The target is a STAS domain-containing protein from Betaproteobacteria.

Target sequence: MYARALFDIIHTSGDQVLQLVLPLQGGADELFASRNTLAVVEDHLLTVAHTLAHLPPVVLLRLPQVDWSGWSALHQALRWKTEPRRDVVWYGVCSLLPATLVLLDKLRVAEPEWFEIQY

Starting nanobody (VHH), numbered sequentially along the chain: EVQLVESGGGLVQPGGSLTLSCAASGSSISNQTMAWYRQAPGKKRELVAGIDSDGSTDYMDSVKGRFTISRDNAKNSVYLQMNSLRAEDTAVYYCAALDPDPFPRYYWGQGTLVTVSS

Here is the predicted structure of the unmutated complex.
């Protein structure tokens, strides 16, 4: 099952976003003033969005509660570098990504066989 | 855009059977993954059974061997045969179509109530 590899990519990039934003005392204003940090955060969000879109149908059937329209909007804004995109990026960091990771974690617990190494 | 209408719900005794139907309109379901979900009072909506465009099926563990999902692309319809019904099967059942391109979208019917009670 490809699910383990895809979930690992999502969590690695997703955790990087959270680690980069967590220490920012100025919140959104600080993030969007920090060109290098913002670029790294956006790159990770794009990786997460891309990886989510390629989850196999059997996994997608278990994830109807993910905000897919939010991910689609975020992906479009990041891929085409749409300006302004501050609001959709900040929603991605603060709400969309954390909520999605919680849902993926619940699925990983519920279906451990999907995530076991196959020999 | 696809519209889905469920039917066949009702009151049934434990051990009984029901067949749920899902009629699709507005577009063909022949290339889509279709599924049945259910939502019991106070609980989140959960997957019951799914059927891919090639006919491959998947079931939640608690319904395996009791429920059968099927599709009839000529009638643009999906069915759920429910046998050996139990009290815990009581829920509103929803038909769904999954469109994964470019990002997953779920189209939902209005639901049909199944009550399993003595």
């Amino acid at each position: 099952m490809y699910a383990r590899a895809l979930f690992d990519i999502i969590h690695t990039s997703g955790d990087q976003v959270l680690q980069l934003v967590l220490p920012l005392q100025g919140g959104a204003d600080e993030l969007f003033a920090s060109r290098n940090t913002l670029a790294v955060v956006e790159d990770h969000l794009l990786t997460v969005a891309h990886t989510l879109a390629h989850l196999p149908p059997v996994v997608l059937l278990r994830l109807p509660q993910v905000d897919w329209s939010g991910w689609s909007a975020l992906h479009q804004a990041l891929r085409w570098k749409t300006e302004p995109r501050r609001d959709v990026v900040w929603y991605g960091v603060c709400s969309l990504l954390p909520a999605t990771l919680v849902l993926l974690d619940k699925l990983r617990v519920a279906e451990p066989e999907w995530f076991e190494i196959q020999y | 855009e696809v519209q889905l209408v469920e039917s066949g719900g009702g009151l049934v005794q434990p051990g009984g059977s029901l067949t749920l139907s899902c009629a699709a309109s507005g577009s063909s379901i022949s290339n889509q993954t279709m599924a049945w979900y259910r939502q019991a009072p106070g609980k989140k909506r959960e997957l019951v059974a799914g059927i891919d465009s090639d006919g491959s099926t998947d079931y939640m563990d608690s319904v395996k061997g009791r429920f059968t999902i099927s599709r009839d692309n000529a009638k643009n319809s999906v069915y759920l045969q429910m046998n050996s019904l139990r009290a815990e099967d009581t829920a509103v059942y929803y038909c769904a179509a999954l469109d994964p391109d470019p990002f997953p979208r779920y189209y939902w019917g209005q639901g049909t109530l199944v009550t399993v009670s003595s």

All structures, and all gains or losses in binding, are computed rather than measured.

## Candidate 1: L98K

The edit L98K puts lysine in place of a CDR3 leucine that rests against target L60 and L61. Predicted affinity is far lower, and the starting design remains the incumbent. The complex can no longer be modelled reliably, plausibly because a charge is costly to bury against two leucines.

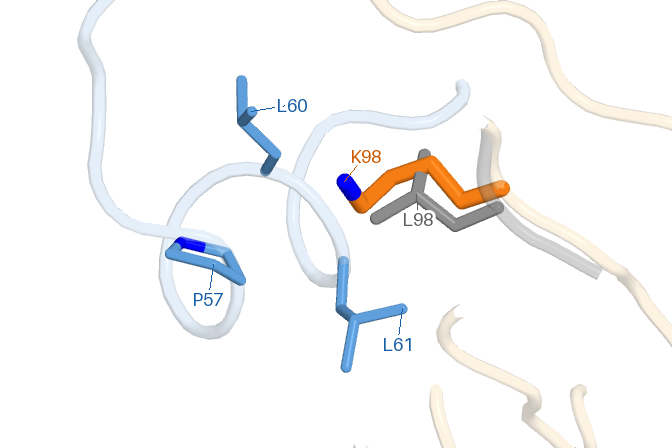
L98K beside target P57, L60 and L61, with the old side chain in gray, the new one in orange and target residues in blue. Only one of the repeated predictions is pictured each time, with dashes for its possible hydrogen bonds; the text counts only contacts that most of the models share.

## Candidate 2: L98F

L98F exchanges the same leucine, next to target L60 and L61, for an aromatic ring. This candidate scores below the incumbent and is set aside. F98 keeps both contacts and adds target P57, while binder Y106 loses its packing against target L60. The ring may fit this space less well than leucine despite reaching further.

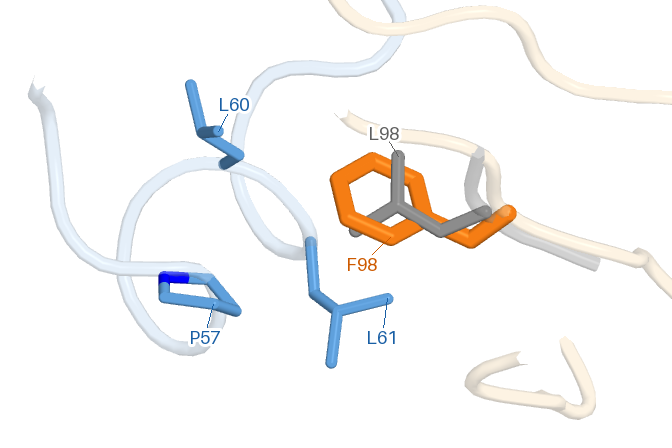
L98F with target P57, L60 and L61.

## Candidate 3: P100L

In CDR3, P100L replaces a proline that only grazes target L60. The result is a predicted gain, and this candidate becomes the incumbent. L100 lightly touches target P57 and L60, and binder Y106 again loses its packing against target L60. Such marginal contacts do not explain the gain, although removing proline's backbone constraint might let the loop settle more favorably.

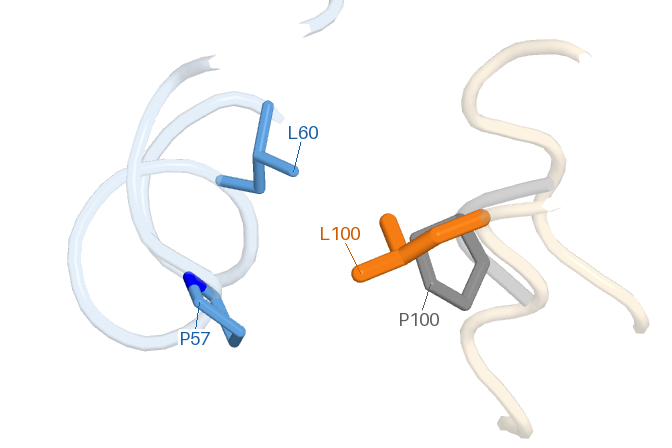
P100L with target P57 and L60.

## Candidate 4: P104F

Another CDR3 proline, which sits against target A53, L60 and W68, is replaced in P104F. Predicted affinity decreases sharply, so P104 stays. No dependable bound arrangement emerges. The compact proline probably fills a space too small for phenylalanine, and it may also hold the loop in shape.

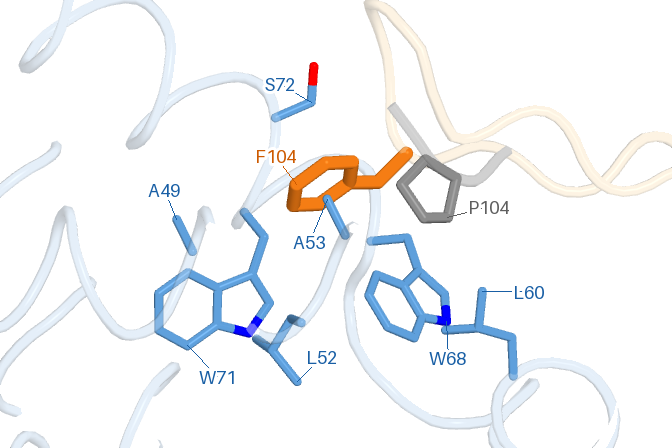
P104F with surrounding target residues, including A53, L60 and W68.

## Candidate 5: Y106Q

Y106Q removes a CDR3 tyrosine that hydrogen-bonds to the backbone of target L60 and lies against target P64 and W68. The edit is expected to reduce affinity and is not kept. Q106 lacks the hydrogen bond and merely brushes target L61 and P64. A flexible polar side chain seems a poor substitute for a ring on this nonpolar surface.

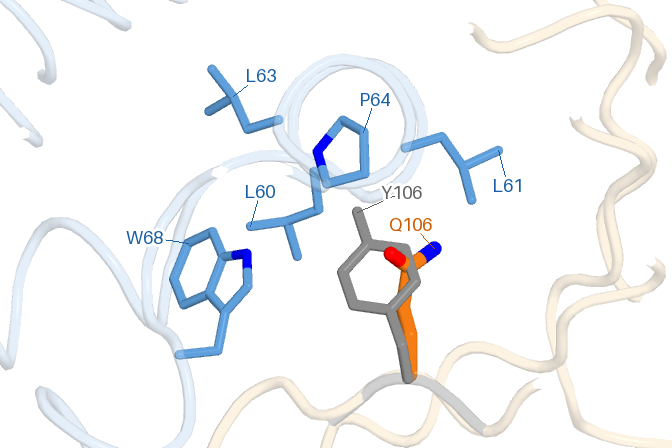
Y106Q with target L60, L61, L63, P64 and W68.

## Candidate 6: Y106T

Y106T puts a short, branched residue in place of the same tyrosine, the partner of target L60, P64 and W68. A predicted loss follows, leaving the incumbent unchanged. T106 makes no persistent contact with the target, probably because it is too short to reach.

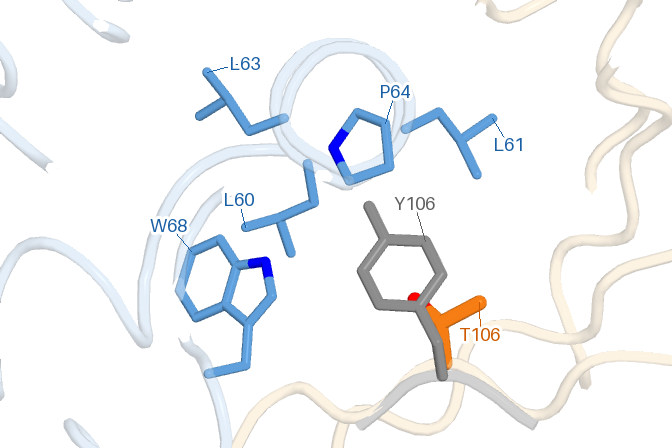
Y106T with target L60, L61, L63, P64 and W68.

## Candidate 7: L98Y

L98Y introduces tyrosine where the CDR3 leucine meets target L60 and L61. The candidate scores far below the incumbent and is dropped. Y98 still contacts both leucines, but its neighbors shift: binder A35 loses target L61, binder P104 loses target A53, and binder F103 gains target L52. The added bulk likely disturbs the surrounding fit, and the hydroxyl may be poorly accommodated in a nonpolar site.

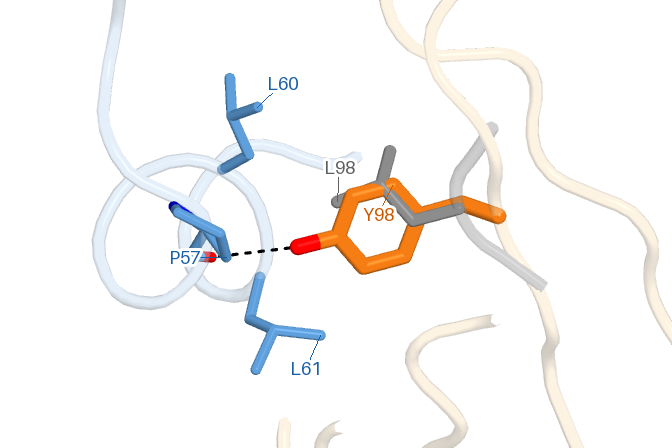
L98Y with target P57, L60 and L61.

## Candidate 8: G50Y and D58L

Two CDR2 edits come together: G50Y replaces a glycine in faint contact with target L61, and D58L replaces an aspartate that forms a salt bridge with target R62. Predicted affinity is much lower, and neither edit is retained. Y50 lies against target V58 and L61, while L58 only skims target V58 and W114. The salt bridge disappears, binder A35 loses target L61, and binder L47 loses target L61 and R62. Crowding by the tyrosine is a plausible cause, but the effects of the two edits are not separated.

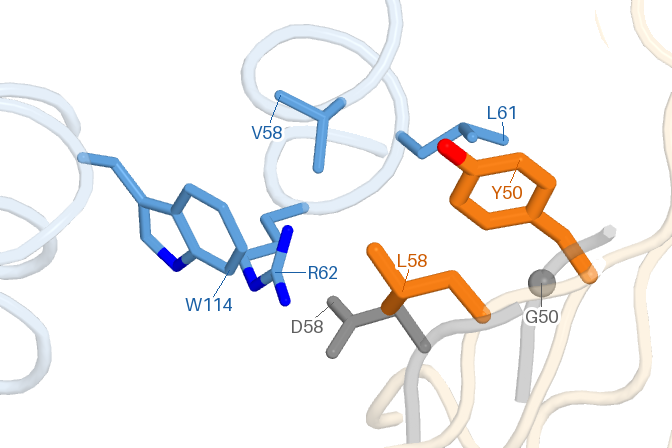
G50Y and D58L with target V58, L61, R62 and W114.

## Candidate 9: T33V and Y106M

T33V alters a CDR1 threonine that contacts target L61, while Y106M replaces the tyrosine that engages the target's L60 backbone, P64 and W68. Together they are expected to enhance affinity, and both join P100L in the incumbent. V33 contacts target P57 as well as L61, whereas M106 loses the hydrogen bond and only grazes target L61 and W68. Exchanging threonine's hydroxyl for a methyl may suit the nonpolar patch, though neither edit can be credited alone.

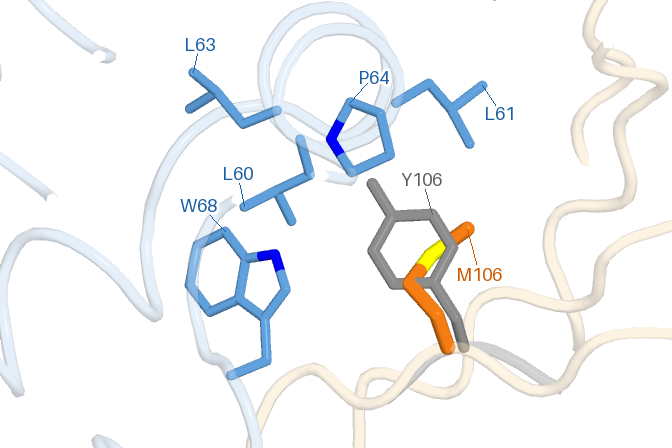
Y106M with target L60, L61, L63, P64 and W68.

## Candidate 10: F103I

F103I changes the CDR3 phenylalanine nestled among the target's helical residues A49, A53, W68, W71, S72 and H75. The predicted loss is large, and F103 is kept. I103 still reaches target A49, W71, S72 and H75, but not A53 or W68. A broad, flat ring appears to span this tryptophan-lined site in a way that isoleucine cannot.

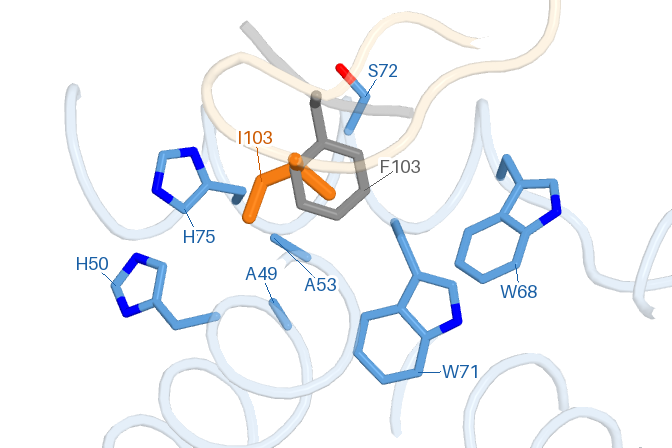
F103I with target A49, H50, A53, W68, W71, S72 and H75.

## Candidate 11: F103Y and P104L

F103Y adds a hydroxyl to the ring in that same site, and P104L replaces the adjacent proline on target A53, L60 and W68. The pair scores far below the incumbent, which stands. Y103 keeps target S72 and H75, adds Q76 and hydrogen-bonds to W80, but gives up A49, A53, W68 and W71. L104 retains the proline's partners. The new hydrogen bond apparently cannot offset the lost nonpolar packing, and either edit could be what displaces the ring.

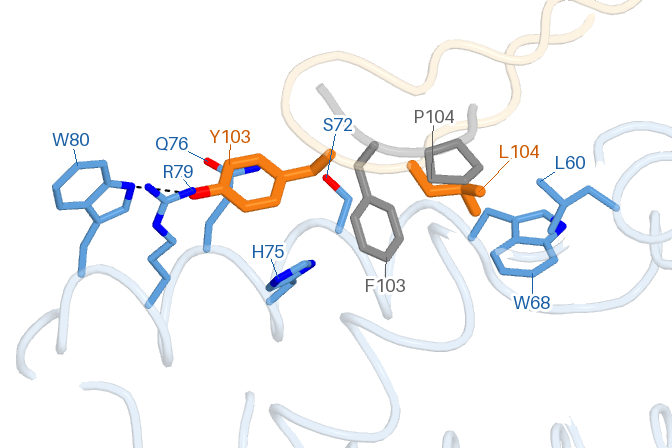
F103Y and P104L with target L60, W68, S72, H75, Q76, R79 and W80.

## Candidate 12: M106F

M106F places a ring where the CDR3 methionine makes only light contact with target L61 and W68. Predicted affinity increases, making this candidate the incumbent. F106 sits against target L61, P64 and W68. A rigid aromatic side chain probably covers this surface more fully than methionine, even without the hydrogen bond that tyrosine makes.

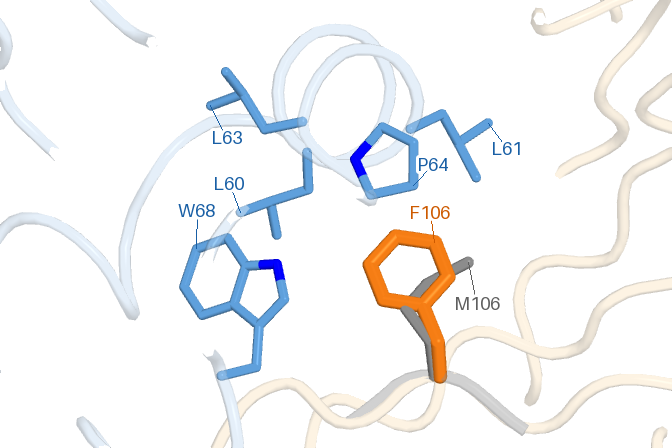
M106F with target L60, L61, L63, P64 and W68.

## Candidate 13: D52G

D52G removes the side chain of a CDR2 aspartate that just reaches target P57. Predicted affinity is essentially unchanged, and the edit is not adopted. G52 has no lasting target contact, which suggests that the aspartate's slight contact contributes little.

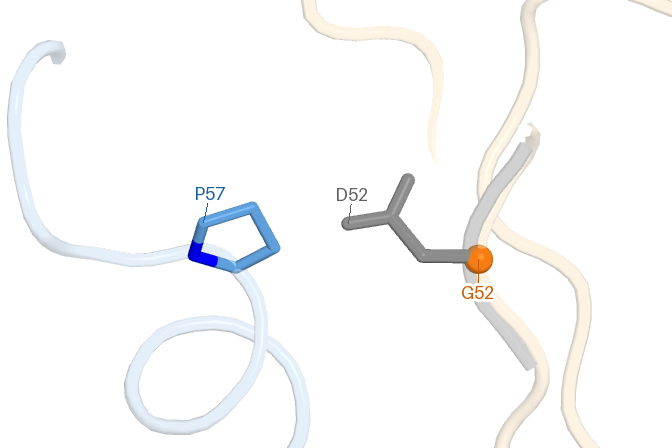
D52G with target P57.

## Candidate 14: D58W

D58W substitutes tryptophan for the CDR2 aspartate, which in the incumbent rests on target V58 and forms a salt bridge with target R62. The candidate scores about level with the incumbent, so D58 stays. W58 contacts target V58 and L61, and this nonpolar packing may compensate for the missing salt bridge.

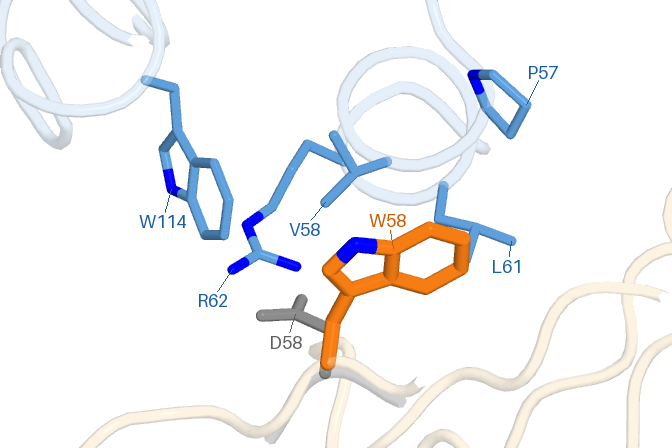
D58W with target P57, V58, L61, R62 and W114.

## Candidate 15: D58E

D58E lengthens the same acidic side chain, the partner of target V58 and R62, by one carbon. There is no clear predicted gain or loss, and the incumbent is retained. E58 preserves both the packing and the salt bridge, so the site seems to have room for either length.

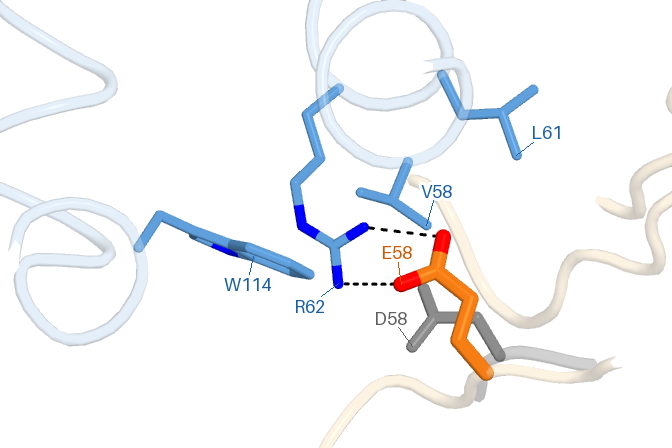
D58E with target V58, L61, R62 and W114.

## Candidate 16: D52V

D52V swaps the CDR2 aspartate at the edge of target P57 for a nonpolar residue. The edit is expected to leave affinity about the same and is not carried forward. V52 also only brushes target P57, probably lying too far out for its chemistry to matter much.

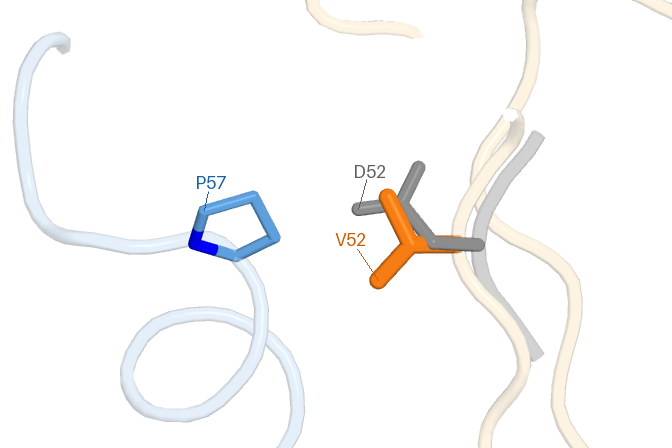
D52V with target P57.

## The final design

Candidate 12 is the best design overall. It differs from the starting sequence by T33V, P100L and Y106F, its predicted affinity is far higher, and its interface is modelled with confidence.

Final sequence: EVQLVESGGGLVQPGGSLTLSCAASGSSISNQVMAWYRQAPGKKRELVAGIDSDGSTDYMDSVKGRFTISRDNAKNSVYLQMNSLRAEDTAVYYCAALDLDPFPRFYWGQGTLVTVSS

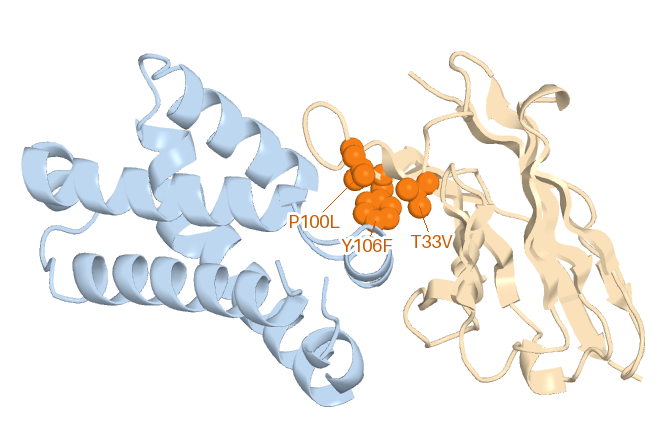
The final complex, with the target in pale blue, the binder in pale orange and the side chains that differ from the start as orange spheres.

## What the target favors

The predictions favor a closely fitted, mostly nonpolar interface carried by CDR3. On the binder, they prefer phenylalanine at 103 for the site around target W68 and W71, a compact proline at 104, and leucine at 98 against target L60 and L61. Binder position 106 is suited by an aromatic ring over target P64 and W68: phenylalanine scores above methionine, and tyrosine above glutamine and threonine, although the two rings are not compared directly. Leucine is favored over proline at binder position 100 for reasons the contacts leave open, and valine at 33 is supported only as part of a paired edit.

Around this core, binder A35, Y37, L47 and W108 cover target L61, R62 and P64, with Y37 hydrogen-bonding to the L61 backbone; none of these binder positions is varied. CDR2 is partly tolerant. Position 52 accepts glycine or valine, and position 58 accepts either an acid paired with target R62 or a tryptophan, with little predicted change.

The predictions argue against a positive charge or an aromatic ring at binder position 98, isoleucine at 103, a bulky ring at 104, and smaller polar residues at 106. They also disfavor the pairs G50Y with D58L and F103Y with P104L. Added bulk or a new hydrogen bond is unlikely to help when it costs the packing already in place.